# Side-chain swaps in a nanobody against MafB

The target is the bacterial protein MafB, possibly a single domain of it: MPEKTVVNQPVGLGSTGRTIPNNLNEKLAMEQALSNPAVGRSLDIPMTDSRWPASDGWVKMSQNINGIEIHYLRNTNTGAVDDFKFK

The starting nanobody, numbered sequentially along its chain: QVQLQESGGGLVQAGGSLKLSCTASGLTFSLYSMGWFRQIARKKREFVASIRRGDGRTNYLDSVKGRFIISRDDAKNTLYLQMNSLKPEDTAVYYCAASIAYTRLEREERYIYWGQGTQVTVSS

Co-folded model of the target and the binder:
Amino acid sequence: MPEKTVVNQPVGLGSTGRTIPNNLNEKLAMEQALSNPAVGRSLDIPMTDSRWPASDGWVKMSQNINGIEIHYLRNTNTGAVDDFKFK
Amino acid sequence: QVQLQESGGGLVQAGGSLKLSCTASGLTFSLYSMGWFRQIARKKREFVASIRRGDGRTNYLDSVKGRFIISRDDAKNTLYLQMNSLKPEDTAVYYCAASIAYTRLEREERYIYWGQGTQVTVSS
């Protein structure tokens, strides 16, 4: 009897990129992005991870701080943020 | 040079209480979600409690809920774990950890800075 298996995606599949800073400049850039996420730019890139549905208001965001590119997710309905990483 | 340093561990009787502290340096503490994990010898570390950056929302391992209280003092760069009604099965090395994540804070891989651990031993 064939069984259709739904494989749940692990946490972070829409989260590509590094989270550990390589140096002080990267740590400070990440902390700046964490402290002020609303000033980032929206990326016109579709949300594909079902844990952050576009229908709930999730959008991809970026900030470039001193040449360091940081991406994250922001919920435009609630202001919640998640999934900060270096690119 | 991010450093997390736990203290307050020790030997305590079953039913007793301990309060763990974790002091942080080299980071802007208020921007990080914080967690406590524990490790029984030769086992994987297990999640104990987390406190979320920003709004301070807490989450707990089911077996400690109601007995353990996580808190933070951002002015002192310090995370706390109040442990009440301690049981022998709470015996472990307790680790403080810091994360830039906002969700899924029970998952060990979301934490990027770790302390050295403090031993808690609960005698029956």

Every structure here, and every gain, loss or tie in binding, is computed rather than measured.

## Round 1: L31V and Y102F

With L31V and Y102F, predicted binding strength holds steady. In the binder's CDR1, the smaller V31 still reaches the target's helical E31, L34 and S35. In CDR3, Y102 lies against target A80 and D82, with a backbone hydrogen bond to D82, whereas F102 only grazes them, at no apparent cost. The starting design remains the parent sequence.

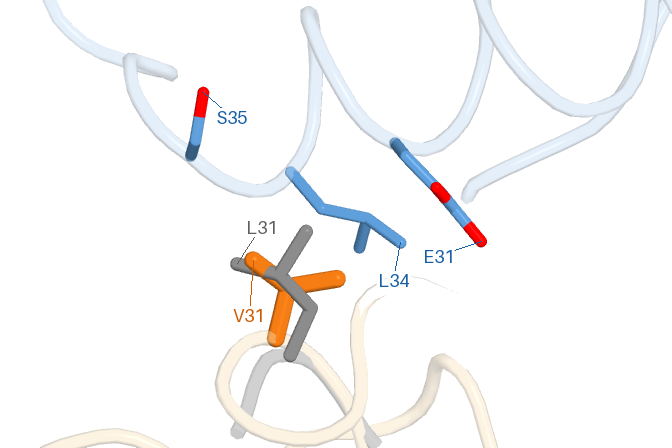
L31V beside target E31, L34 and S35, with the old side chain gray, the new one orange and target residues blue. Only one of the repeated predictions is pictured each time, with dashes for its possible hydrogen bonds; the description keeps to bonds found in a majority of the models.

## Round 2: L27A and T28N

My read on L27A with T28N is a probable loss in predicted affinity. Binder position 27, in CDR1, only brushes the target either way. Neighboring T28 hydrogen-bonds to target E31 through both backbone and side chain, while N28 keeps just the backbone bond. Losing a hydroxyl suited to that carboxylate may explain the drop.

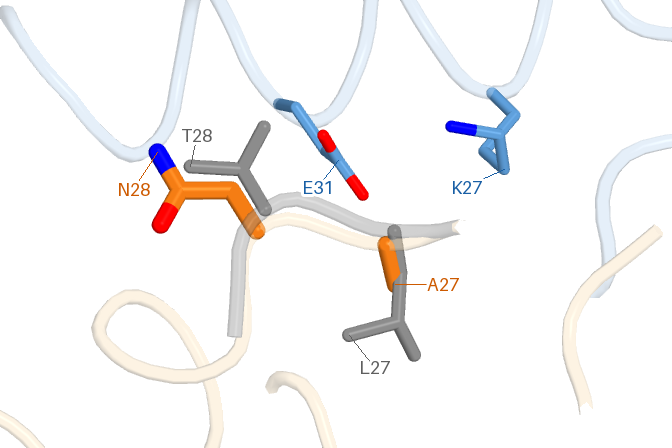
T28N and L27A near target K27 and E31.

## Round 3: T103S and R104E

Against the parent sequence, T103S and R104E are predicted to make a better binder. In CDR3, S103 keeps threonine's hydrogen bond to target D82 and adds one through the backbone. R104 has no lasting contact, but E104 forms a salt bridge with target R51, although the binder's R110 loses its bridge to D82. Offering R51 an opposite charge plausibly helps, but the swaps share the credit. Both enter the parent sequence.

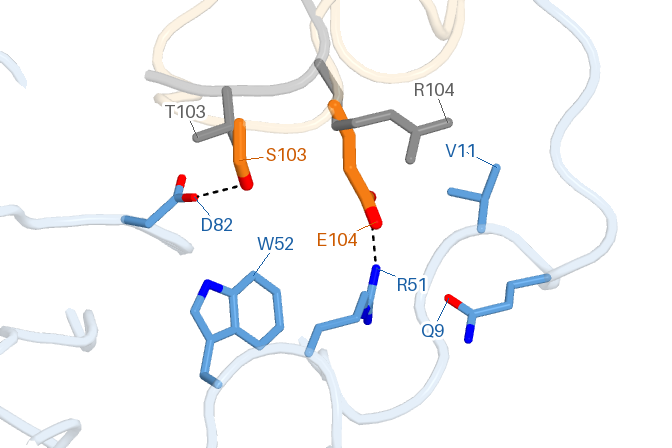
T103S and R104E with target R51, W52 and D82.

## Round 4: R107D and E109D

For R107D and E109D, the predicted verdict is neutral. Neither CDR3 position holds a steady contact with the target before or after, which may be why even a charge reversal matters little. The binder settles somewhat differently, and neither swap is kept.

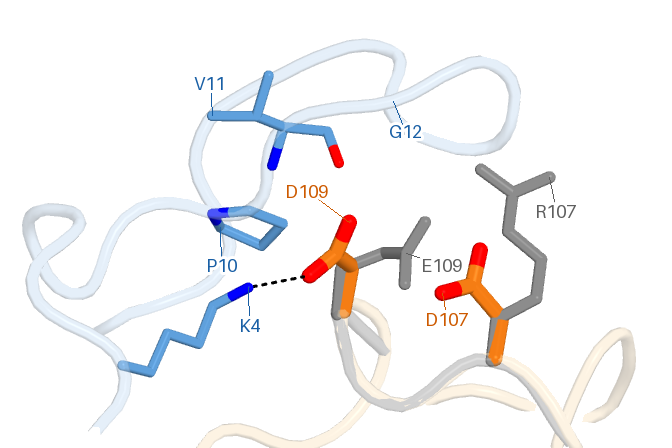
R107D and E109D near target K4, P10, V11 and G12, with the old binder laid onto the new pose.

## Round 5: L31I and Y102W

With L31I and Y102W, modelled binding stays about level. The binder's I31 retains target E31 and L34 but lets go of S35. W102 reproduces tyrosine's contacts with target A80 and D82 as the binder repositions. The larger ring finds no new partner, and the parent sequence stands.

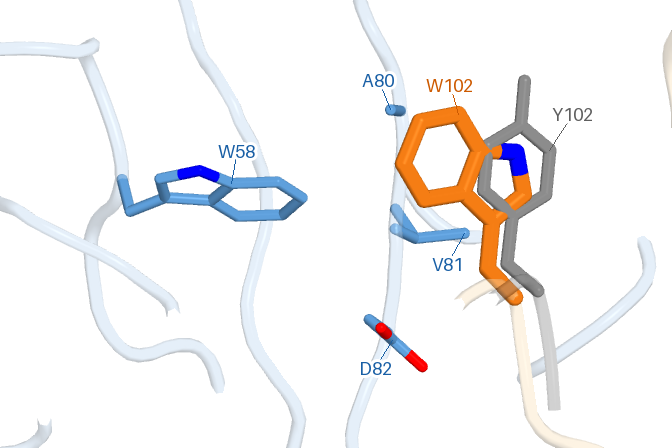
Y102W beside target W58, A80, V81 and D82.

## Round 6: E104D and Y113F

I read E104D with Y113F as a large loss in predicted affinity. The binder moves, and its D104 hardly reaches target R51. Aspartate has glutamate's charge but is a carbon shorter, so reach may matter for this salt bridge. At the end of CDR3, F113 sits closer against target P21 than tyrosine does, without rescuing the pair.

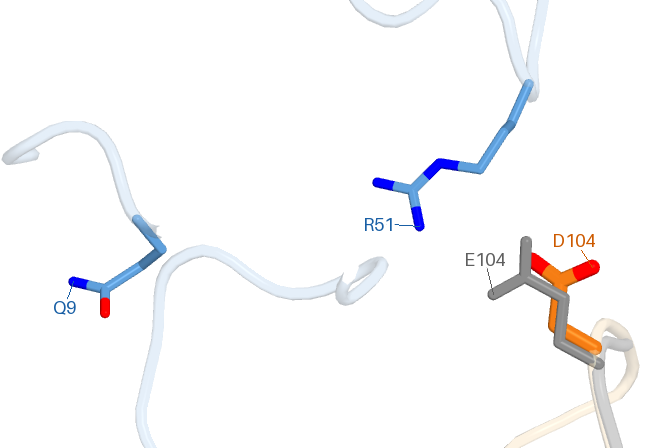
E104D near target Q9 and R51.

## Round 7: Y102F and E109D

Y102F and E109D are predicted to improve on the parent sequence. As the binder resettles, F102 trades target A80 for V81 and F84 while keeping its contact and backbone bond with D82. Without a hydroxyl, the ring plausibly suits these nonpolar neighbors better. D109 still has no steady partner, so F102 is the likelier contributor, though it is not isolated. In round 1, with different binder residues around it, F102 does not find this fit. Both swaps carry forward.

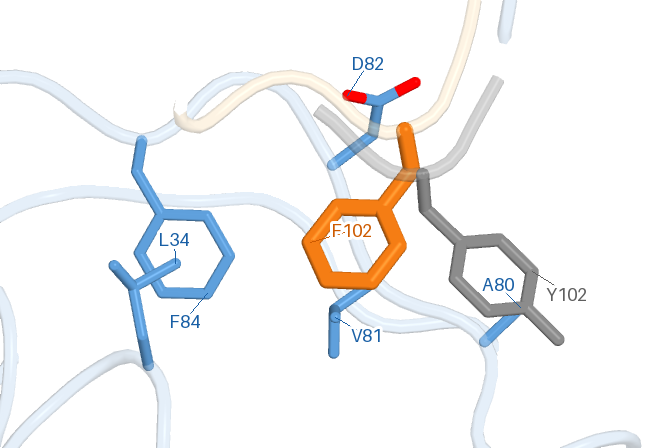
Y102F among target L34, A80, V81, D82 and F84.

## Round 8: F102M and R110W

The computed verdict on F102M and R110W is unfavorable. The binder's M102 holds target D82 but loses V81 and F84, suggesting that a flexible chain fills this spot less well than phenylalanine. W110 removes a positive charge near target R51, but the binder shifts and brings its R107 close instead, so the likely repulsion remains.

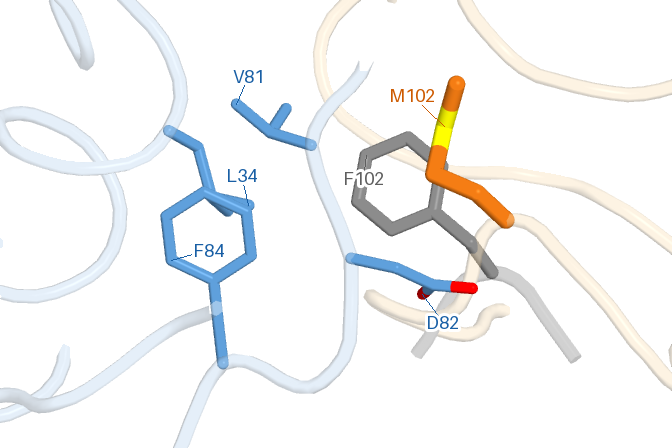
F102M with target L34, V81, D82 and F84.

## Round 9: I100R and S103T

With I100R and S103T, predicted binding weakens sharply. In CDR3, I100 nestles among target T19, M30, L34 and F84. R100 keeps the last three and hydrogen-bonds to the T19 backbone, but places a charge in largely nonpolar surroundings. The binder shifts, and both 102 and 103 lose their hydrogen bonds to target D82. Threonine does bond to D82 in the starting design, so the disruption may stem from arginine.

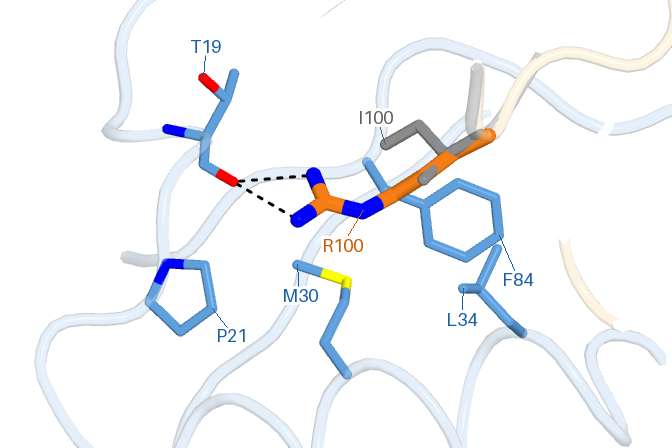
I100R among target T19, M30, L34 and F84, with the old binder laid onto the new pose.

## Round 10: Y32K and R52K

My reading of Y32K with R52K is a steep fall in predicted affinity. The variant cannot be placed reliably, so its contacts are unknown. In the parent sequence, CDR1's Y32 rests against target E31 and hydrogen-bonds to it, while CDR2's R52 has no steady partner. Lysine might seem a natural match for glutamate, but it lacks the ring that may support this contact.

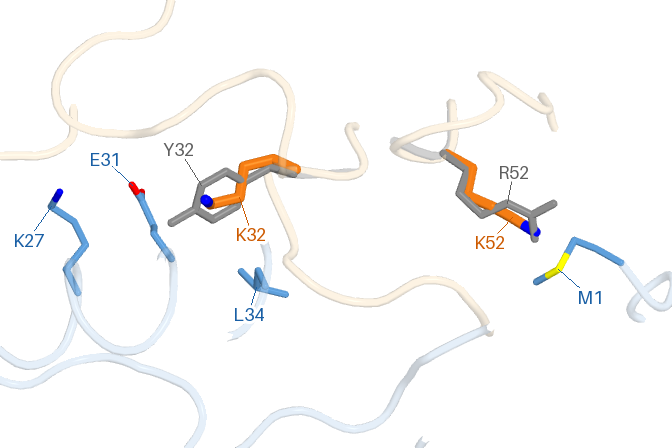
Y32K and R52K, laid onto the earlier pose, with target K27, E31 and L34.

## Round 11: I100V and E104F

Compared with the parent sequence, I100V and E104F are predicted to leave a much poorer binder. The shorter V100 keeps only target L34, and the binder's F102 also loses V81 and F84. F104 leans against target R51 and W52 but cannot form a salt bridge. Both the thinner nonpolar core and the missing charge could contribute.

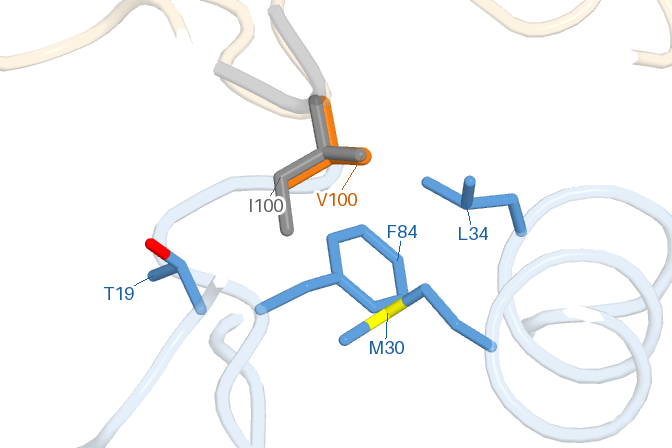
I100V with target T19, M30, L34 and F84.

## Round 12: G26I and L31Y

For G26I and L31Y, the predicted verdict is strongly unfavorable. Binder G26 makes a backbone hydrogen bond to target K27, which I26 lacks. Y31 adds contact with target L34, but the binder moves and its T28 no longer bonds to target E31. Extra bulk at either position may push CDR1 out of alignment with the helix.

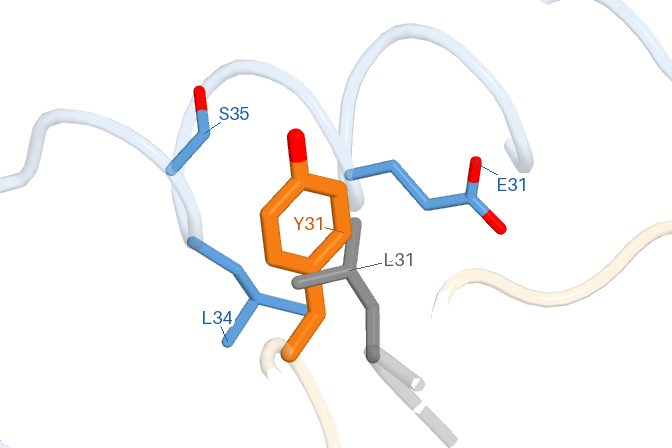
L31Y beside target E31, L34 and S35.

## Round 13: S103N and Y113Q

With S103N and Y113Q, computed binding strength drops a long way. The binder's N103 only skims target D82, without serine's hydrogen bonds, and Q113 gives up tyrosine's faint contact with target P21 and K27. The binder's F102 also slips off target F84. The longer amide probably fits beside D82 less well than a compact hydroxyl.

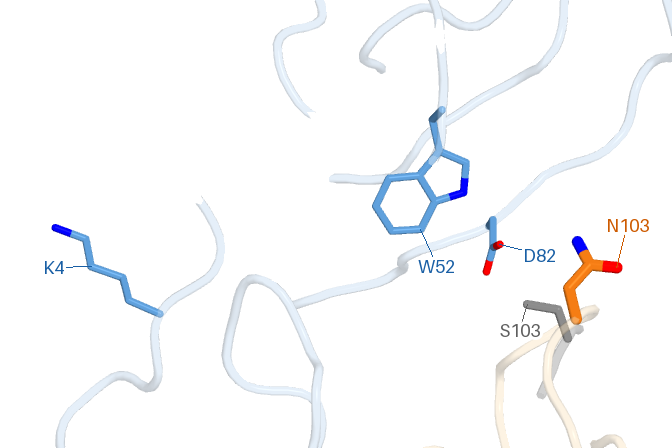
S103N near target K4, W52 and D82.

## Round 14: Y32W and E106V

I take Y32W with E106V to be a major loss in predicted affinity. No dependable bound structure emerges. Binder E106, in CDR3, has no steady target contact to lose, which points tentatively to position 32. Tryptophan is aromatic, but it is bulkier and lacks the hydroxyl that tyrosine offers target E31.

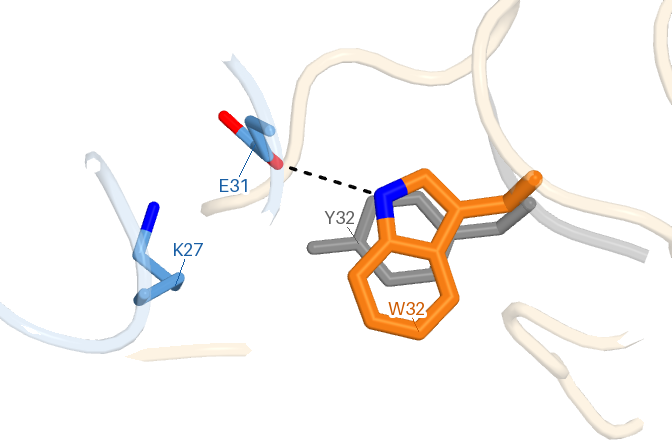
Y32W near target K27 and E31.

## Round 15: E104L and Y113P

E104L and Y113P are predicted to bind far less well than the parent sequence, and the binder's placement becomes uncertain. Leucine cannot continue E104's salt bridge to target R51, and proline may distort the end of CDR3. Either could be responsible.

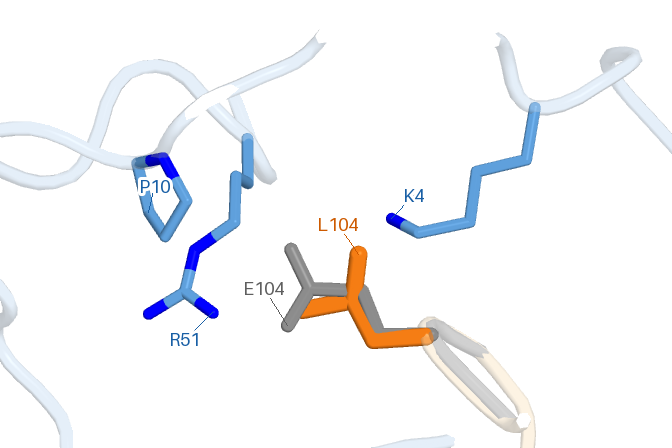
E104L, laid onto the earlier pose, near target K4, P10 and R51.

## Round 16: L31T and I112F

The modelled verdict on L31T and I112F is heavily unfavorable, with no trustworthy complex to inspect. In the parent sequence, L31 touches target E31 and S35, and CDR3's I112 lies against target T19 and I20. Threonine makes the first site more polar and phenylalanine may crowd the second, but both explanations are conjecture.

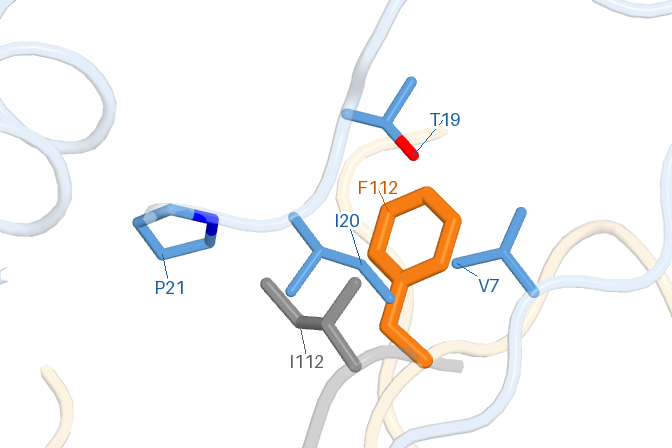
I112F with target V7, T19, I20 and P21.

## Round 17: Y32K and E104D

With Y32K and E104D, predicted binding falls steeply, and the binder again has no well-defined position. The swaps alter its partners for target E31 and R51. Each also appears in an earlier large loss, which casts suspicion on both without separating their effects.

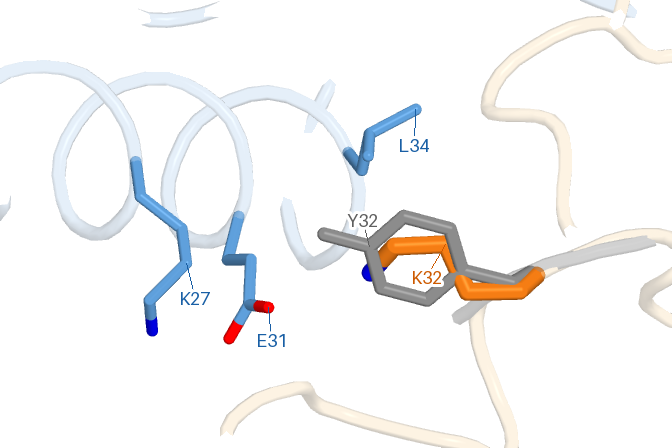
Y32K, laid onto the earlier pose, near target K27, E31 and L34.

## Round 18: T28S and F102Y

My read on T28S with F102Y is a probable decline in predicted affinity. Binder S28 preserves threonine's hydrogen bonds to target E31, while Y102 returns to target A80 and abandons V81 and F84. This mirrors round 7 and supports phenylalanine at 102, though an effect of T28S cannot be excluded.

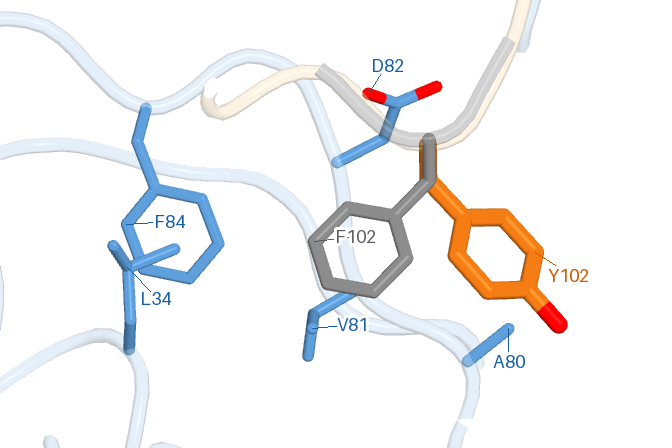
F102Y among target L34, A80, V81, D82 and F84.

## The final design

The best design comes from round 7 and carries Y102F, T103S, R104E and E109D. It is predicted to bind far better than the start, with a confidently modelled interface.

Its sequence: QVQLQESGGGLVQAGGSLKLSCTASGLTFSLYSMGWFRQIARKKREFVASIRRGDGRTNYLDSVKGRFIISRDDAKNTLYLQMNSLKPEDTAVYYCAASIAFSELEREDRYIYWGQGTQVTVSS

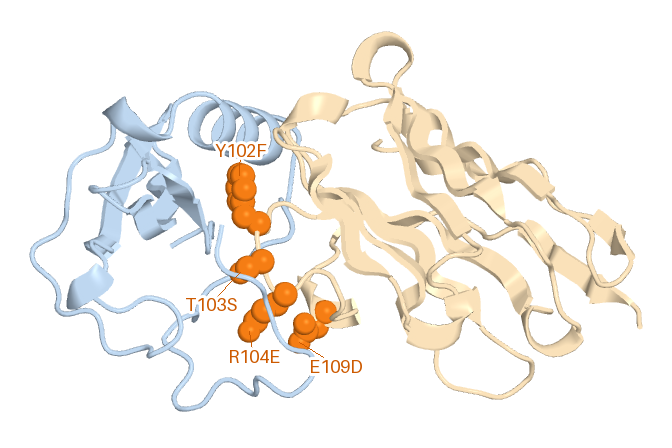
The final complex, with the target pale blue, the binder pale orange and side chains that differ from the start as orange spheres.

## What MafB wants from a binder

Because every round pairs two swaps, these preferences are inferences. Along the target's helix, the predictions favor glycine at binder position 26 for the backbone bond to K27, and a small hydroxyl at 28 and tyrosine at 32 for E31. Binder position 31 appears to tolerate leucine, valine or isoleucine.

In CDR3, they favor isoleucine at 100 against target T19, M30, L34 and F84, phenylalanine at 102 against V81 and F84, and isoleucine at 112 against T19 and I20. Serine at 103 bonds to target D82, and glutamate at 104 has the charge and reach for R51. Binder positions 107 and 109 seem more forgiving.

The predictions argue against adding bulk at 26 and 31, replacing Y32, shrinking or charging I100, and shortening or neutralizing E104. A new contact is no guarantee of progress, especially when the binder moves and gives up hydrogen bonds to target E31 or D82.